# Side-chain swaps in a minibinder against YajC

The target was the preprotein translocase subunit YajC from Bacteroidota: MKNLLLLLFILFLSFKTFAQQTDQEGIKQTINTLFDAMRKGDSTLLRSTFAKDIVFQSIANKKNGSVALVTENANDFIKQIGTPHKEVYDEQIVYSDIKIDGDLASVWAPYKFYLGKTFSHCGVDVFQLLKNKDGWKIIYIVDTRRKDNCI

The starting binder had 94 residues: NEEDKEKVKKIIKKMRRLKKEYKEAEKNLPEDSEEYKKIASRYFAIYDILFYFNIYPDELDESTLEELKEMLNEAEDIVSEYGEEAIEELKKEL

Modelled complex:
């Protein structure tokens, strides 16, 4: 009886560890797919990474010195990505932190954005994701943007 | 000076017209149509340039003619073929 209970406990711990590793892989796959879709100009693939009610925002440092929250139209972003354009939209990130609480995830990702091979700007992307029956979907993005002091 | 300010106002007015045309196309045209793609590409060229130069649309009224001239002259290296047409139309006000 004691050996059976210990075996069941060990199997339980192994299952939890596998599930967390799978969640981290799923989160990265969703975000990597977003940036792959941007590089390909594939608006259908891009849309598949978003929840229906996604919110896009930026922390803007205005020319007048004020700091503002700017809300962007996610549908316009998707359409922009799918509209013919000259240079590849190439955003490169680092996964600095991934936090998971069940069906909620938060990702802190420093980034550099290139138009083709030309550096445009950098900052930090912050993602919030949910997991539903279709997998991990992005529900919120907020970023900062700057030309200098990239991480 | 007043001549430079008037040129800035005309450029901003043309950018706003491109936005209006895009919003009408979004309502009335299929996304996979060539008409939609042309109108959308002209509008999003402005957005790409503003994004590249880290300029927000509500800041355009504060721009100098020299700043807009720099932006528009560099834009041709950034934008698509339809976007180049939109940029050339804006540059006519310079």
């Amino acid at each position: 009886m004691k050996n059976l209970l210990l075996l069941l406990f060990i199997l339980f711990l192994s299952f939890k560890t596998f599930a967390q590793q799978t969640d981290q892989e799923g989160i990265k796959q969703t975000i990597n797919t977003l940036f792959d879709a941007m590089r390909k100009g594939d608006s259908t693939l891009l849309r598949s990474t978003f929840a229906k009610d996604i919110v896009f925002q930026s922390i803007a440092n205005k020319k007048n010195g004020s700091v503002a929250l700017v809300t962007e139209n996610a549908n316009d972003f998707i359409k922009q990505i799918g509209t013919p354009h000259k240079e590849v939209y190439d955003e490169q990130i680092v996964y600095s932190d991934i936090k998971i609480d069940g069906d909620l995830a938060s990702v802190w990702a420093p980034y550099k954005f290139y138009l083709g091979k030309t550096f445009s700007h950098c900052g930090v992307d912050v993602f919030q994701l949910l997991k539903n029956k279709d997998g991990w979907k992005i529900i919120y993005i907020v970023d900062t943007r700057r030309k200098d002091n990239c991480i | 000076n007043e001549e430079d300010k008037e040129k800035v106002k005309k450029i901003i007015k043309k950018m706003r017209r491109l936005k209006k045309e895009y919003k009408e196309a979004e309502k009335n045209l299929p996304e996979d149509s060539e008409e939609y793609k042309k109108i959308a590409s002209r509008y999003f060229a402005i957005y790409d340039i503003l994004f590249y130069f880290n300029i927000y649309p509500d800041e355009l009224d504060e721009s100098t003619l020299e700043e807009l001239k720099e932006m528009l002259n560099e834009a041709e290296d950034i934008v698509s073929e339809y976007g180049e047409e939109a940029i050339e139309e804006l540059k006519k006000e310079l």

The binder's second helix lay along target Lys79, Gln80, Thr83 and Pro84 and reached the strands bearing target Tyr89 and Arg145. Its first helix met target Asp76, and a loop approached target Lys62. All structures and binding effects were predicted from modelled interfaces, not measured. Each mutant was compared with the parent sequence, the best design up to that point. Residues belong to the binder unless labelled as the target's.

1. Tyr22 to Leu was paired with Ser63 to Asn. Tyr22, in the first helix, had hydrogen-bonded to target Asp76, while Ser63 had no steady contact. Predicted affinity fell, and the parent stayed. Neither new residue engaged the target, and nearby polar links to target Asn75, Asp76 and Lys79 disappeared. Removing the tyrosine hydroxyl may have loosened this patch.

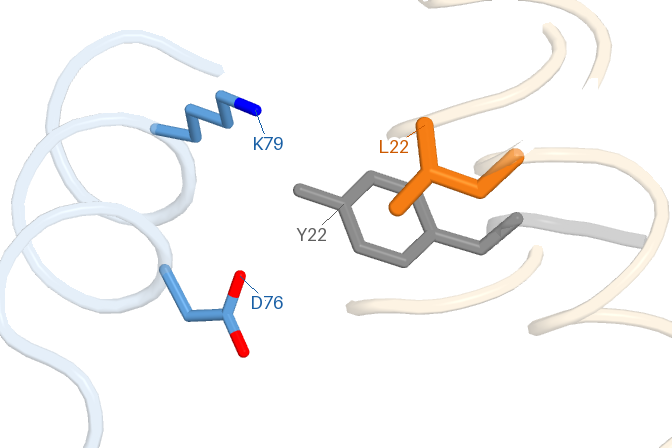
Tyr22 to Leu near target Asp76 and Lys79, with the old side chain gray, the new one orange and target residues blue. Throughout, dashed lines are the polar contacts of just the one model drawn; the discussion ignores those that don't recur across predictions.

2. Ser80 to Asn changed a loop residue that rested on target His85. Predicted affinity rose sharply, and the mutant became the parent. Asn80 hydrogen-bonded to the backbone of target Pro84 and packed on target Lys86. Its amide probably reached a partner that the shorter serine could not.

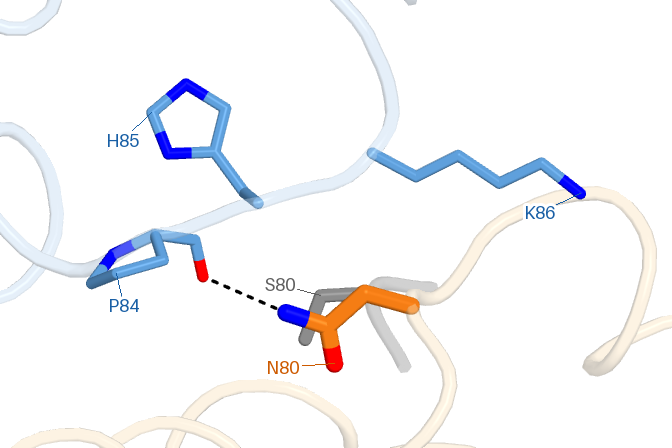
Ser80 to Asn beside target Pro84, His85 and Lys86.

3. Ser41 to Glu, Phe44 to Met and Asn54 to Ile came together. Ser41 had hydrogen-bonded to the backbone of target Pro84, Phe44 had covered target Lys79, Gln80 and Thr83, and Asn54 had grazed target Arg145 and Arg146. The mutant ranked far worse and was dropped. No reliable binding arrangement emerged, so the contacts could not identify the cause.

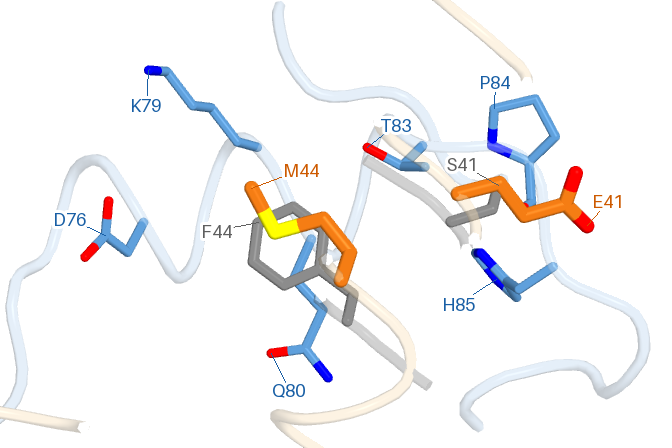
Phe44 to Met and Ser41 to Glu, with target Lys79, Gln80, Thr83 and Pro84.

4. The swaps were Glu26 to Pro, Tyr52 to Trp and Asn54 to Glu. Glu26 had bonded to target Asn75 and Lys79, Tyr52 had lain on target Leu115, Thr118 and Ser120, and Asn54 had brushed the target arginines. The modelled interaction got much weaker, and the parent stayed. The binder shifted: Pro26 made no contact, Trp52 lay against target Phe77, Tyr89 and Phe113, and Glu54 met target Arg145 and Arg146. A helix-breaking proline or the larger ring could have displaced it.

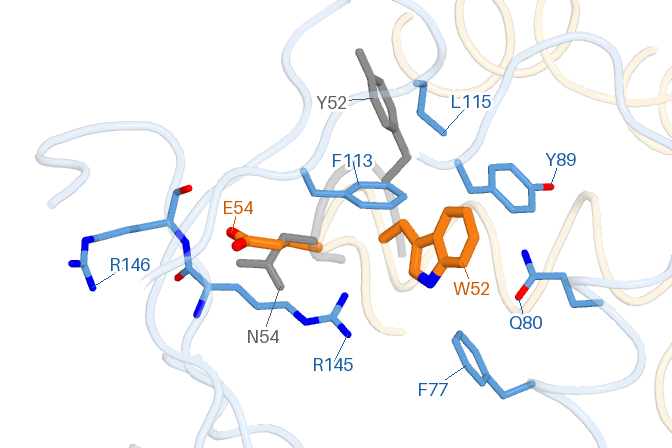
Tyr52 to Trp and Asn54 to Glu near target Tyr89, Phe113 and Arg145, with the parent overlaid on the new pose.

5. Tyr56 to Asp replaced a loop ring that covered target Ala60, Lys62 and Val70. The swap was predicted to destabilize the complex greatly and was discarded. Asp56 found no steady partner, and the binder moved, losing its second helix's contacts with target Pro84. A small carboxylate was probably a poor cover for this largely nonpolar patch.

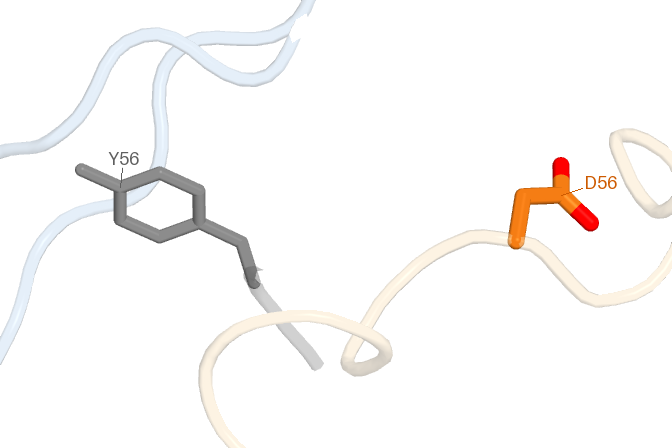
Tyr56 to Asp, with the parent overlaid on the new pose.

6. Phe44 to Ile altered the second helix where it packed on target Lys79, Gln80 and Thr83. Predicted affinity decreased steeply, and Phe44 was kept. The model gave no dependable pose. The flat ring may have supplied a surface that branched isoleucine could not, and losing it could also account for mutant 3.

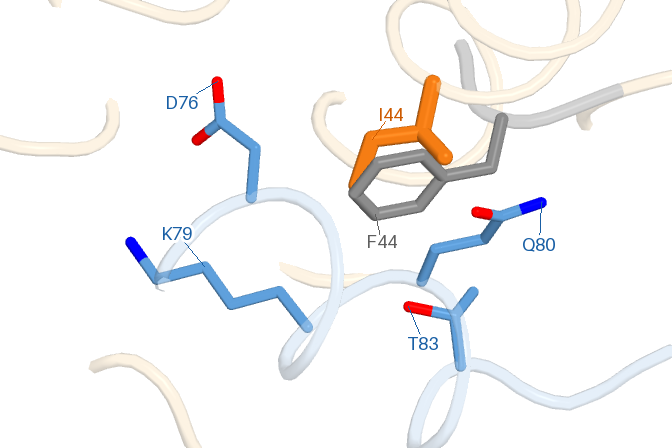
Phe44 to Ile with target Asp76, Lys79, Gln80 and Thr83.

7. Lys37 to Arg accompanied Asp58 to Ser. Lys37 had leaned on target Pro84, and Asp58 had formed a salt bridge with target Lys62. The mutant ranked much worse and was set aside. Neither replacement held a contact, and the bond from Ser41 to target Pro84 vanished. Both ends of the interface seemed disturbed, leaving the responsible swap uncertain.

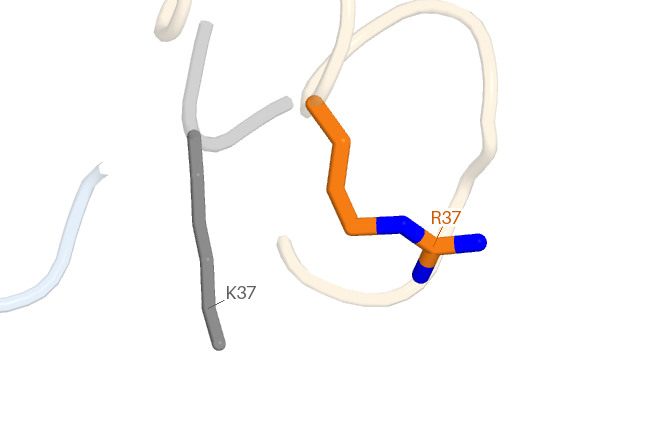
Lys37 to Arg, with the parent overlaid on the new pose.

8. Tyr47 to Lys, Ile78 to Leu and Glu84 to Lys were combined. Tyr47 had skimmed target Gln80, Ile78 had skimmed target Lys86, Glu87 and Leu115, and Glu84 had no steady contact. Predicted affinity increased, and all three swaps were carried forward. Lys47, in the second helix, formed a salt bridge with target Glu72, while Leu78 stayed marginal and Lys84 stayed free. The charge pair was a plausible cause, though never tested alone.

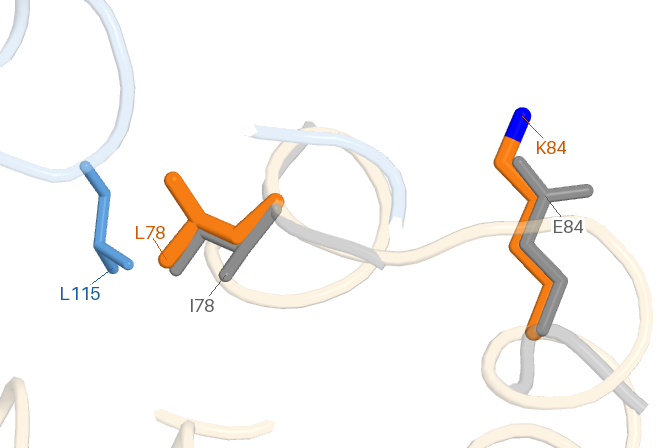
Ile78 to Leu and Glu84 to Lys, with target Leu115.

9. Asn80 to Met replaced the amide bonded to the backbone of target Pro84. The modelled interaction weakened greatly, so asparagine stayed. Met80 packed along target Pro84, His85 and Lys86, but Lys37 and Ser41 lost their hold on that proline. Nonpolar packing apparently could not replace the hydrogen bond.

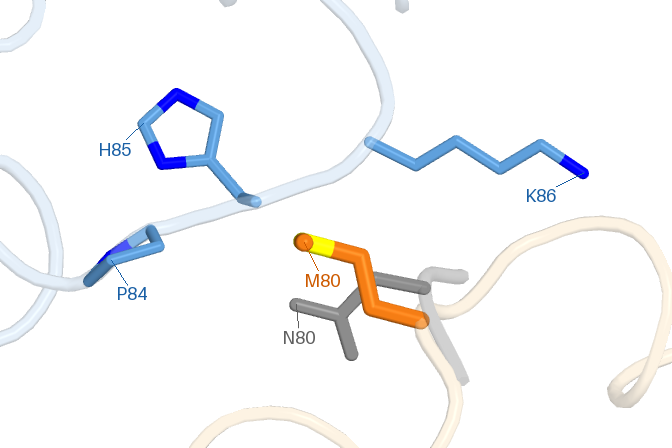
Asn80 to Met beside target Pro84, His85 and Lys86.

10. Tyr36 to Ile and Lys37 to Tyr changed neighbours in the second helix. Tyr36 had lightly touched target Lys79 and Thr83, and Lys37 had packed on target Pro84. Predicted affinity fell, and the parent was retained. Tyr37 still met the proline, Ile36 touched nothing steadily, and Glu26 lost its bond to target Asn75. These modest changes offered no clear explanation.

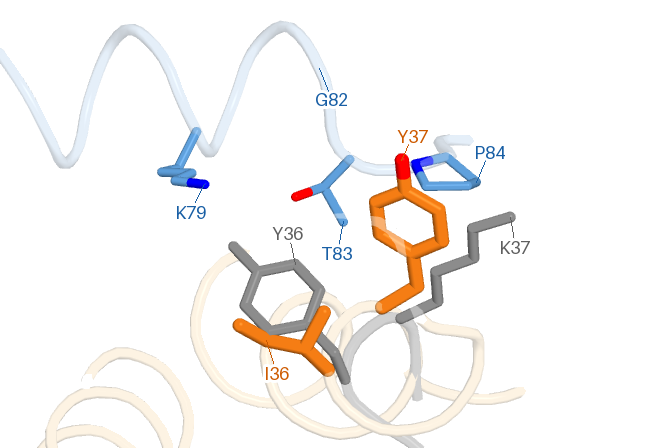
Lys37 to Tyr and Tyr36 to Ile near target Lys79, Thr83 and Pro84.

11. Tyr56 to Asp was joined by Asn80 to Gln. The ring had covered target Ala60, Lys62 and Val70, and the amide had bonded to target Pro84. The pair was predicted to destabilize the complex strongly and was dropped. Asp56 took over the salt bridge to target Lys62 from Asp58. Gln80 packed on target Pro84 and His85 without the hydrogen bond, perhaps being too long, although the tyrosine's loss alone might have sufficed.

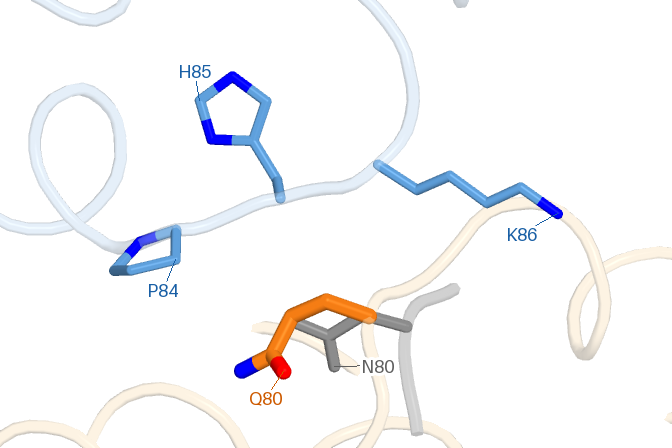
Asn80 to Gln beside target Pro84, His85 and Lys86.

12. Asn80 to Arg put a long cation in place of the amide bonded to target Pro84. Predicted affinity dropped sharply, and the parent stood. Arg80 lay on target His85 and Lys86 and missed the backbone bond. Across the residues tried here, the position appeared to need asparagine's particular reach and geometry.

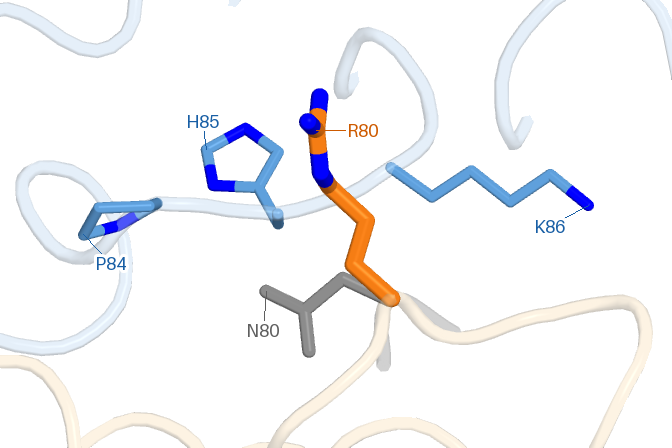
Asn80 to Arg beside target Pro84, His85 and Lys86.

13. Phe51 to Asn came with Ala75 to Phe. Phe51, in the second helix, had packed on target Phe113, His121 and Arg145, while Ala75, in the third, had no steady contact. The modelled interaction got stronger, and this mutant became the parent. Asn51 hydrogen-bonded to target Arg145, Phe75 took over target Leu115 from Tyr52, and Leu78 settled on target Glu87 and Thr118. Closer packing by the third helix may have helped, but the swaps were not separated.

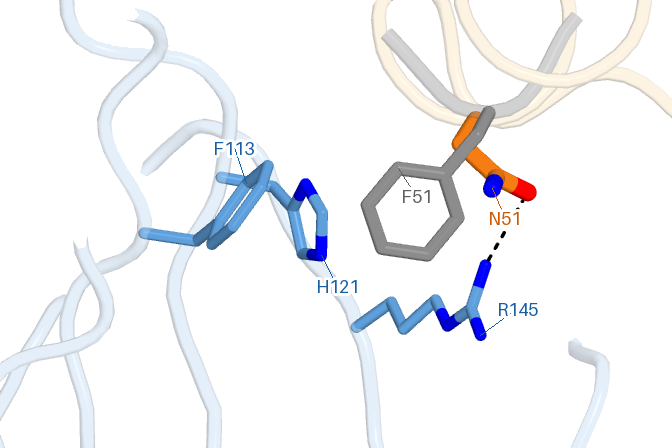
Phe51 to Asn with target Phe113, His121 and Arg145.

14. Asp58 to Asn neutralized the loop residue paired with target Lys62. Predicted affinity was essentially unchanged, and Asp58 was kept. Asn58 only grazed the lysine. The salt bridge thus seemed dispensable, which cast some suspicion on Arg37 in mutant 7.

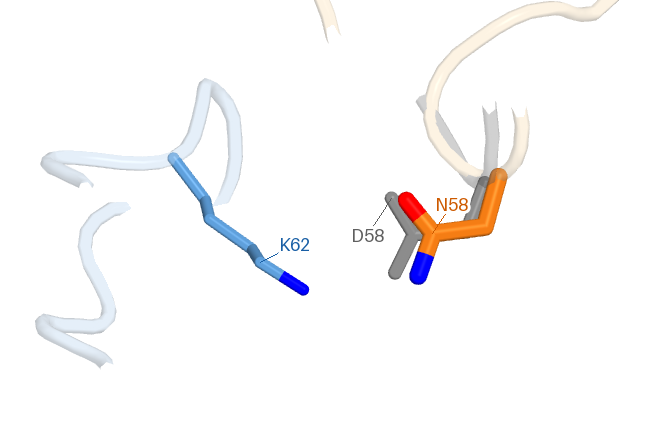
Asp58 to Asn beside target Lys62.

15. Ala40 to Gln enlarged a second-helix residue that sat against target Thr83. The mutant ranked far worse and was discarded. Gln40 hydrogen-bonded to that threonine, and Glu26 gained a salt bridge to target Lys79, but Glu26 lost target Asn75 and Glu31 stopped packing on the lysine. The added bulk probably crowded a close fit.

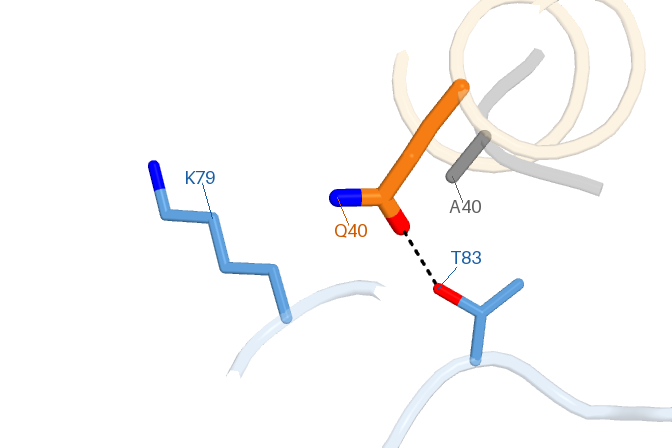
Ala40 to Gln near target Lys79 and Thr83.

16. Asn51 to Ala was paired with Leu78 to Phe. Asn51 had bonded to target Arg145, and Leu78 had packed on target Glu87 and Thr118. Predicted affinity held about level, so the parent remained. Ala51 scarcely reached the target, Phe78 kept leucine's partners, and Tyr52 regained target Leu115. Either the hydrogen bond mattered little or the packing offset its loss.

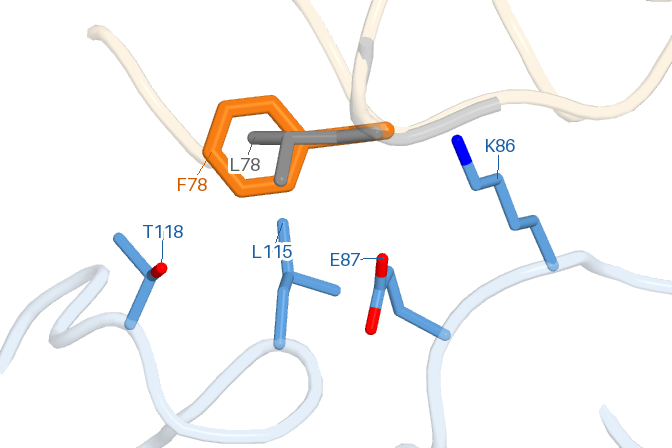
Leu78 to Phe with target Lys86, Glu87, Leu115 and Thr118.

17. Glu26 to Lys reversed a first-helix charge that bonded to target Asn75 but sat near the like-charged target Asp76. The mutant ranked about the same and was not adopted. Lys26 packed on target Lys79 and formed a salt bridge with target Asp76, while Lys23 lost its own. One bridge seemed merely to replace another.

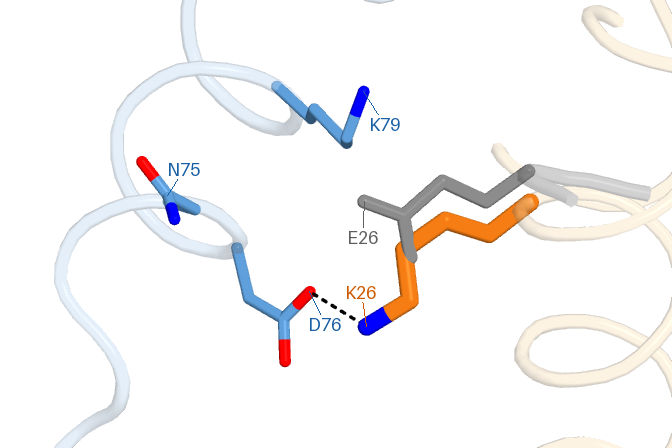
Glu26 to Lys with target Asn75, Asp76 and Lys79.

The best design was mutant 13, which had a confidently modelled interface and ranked far better than the start. It carried Tyr47 to Lys, Phe51 to Asn, Ala75 to Phe, Ile78 to Leu, Ser80 to Asn and Glu84 to Lys.

Its sequence was: NEEDKEKVKKIIKKMRRLKKEYKEAEKNLPEDSEEYKKIASRYFAIKDILNYFNIYPDELDESTLEELKEMLNEFEDLVNEYGKEAIEELKKEL

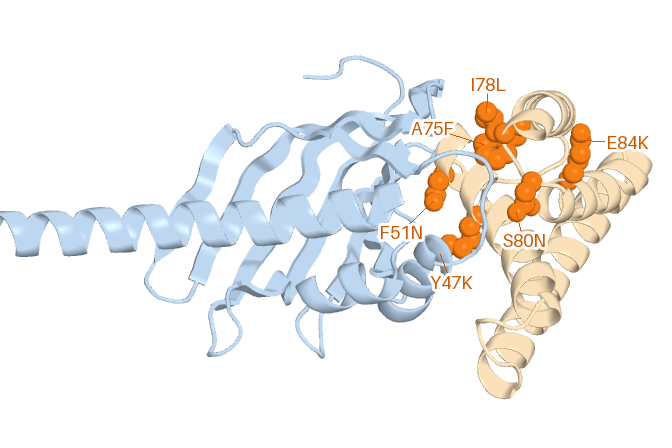
The final complex, with the target pale blue, the binder pale orange and the changed side chains as orange spheres.

The predictions favored aromatic rings at binder position 44, over target Lys79, Gln80 and Thr83, and at 56, over target Ala60, Lys62 and Val70. They also favored a small residue at 40 against target Thr83 and asparagine at 80 for the backbone of target Pro84, a residue that Lys37 and Ser41 also held. Lysine at 47 opposite target Glu72 and phenylalanine at 75 on target Leu115 were supported only in combination with other swaps. The charges at 26 and 58 appeared negotiable, as did positions 51 and 78 when changed together. The changes to avoid were losing either ring, adding bulk at 40 and lengthening the side chain at 80, even where the replacement made contacts of its own.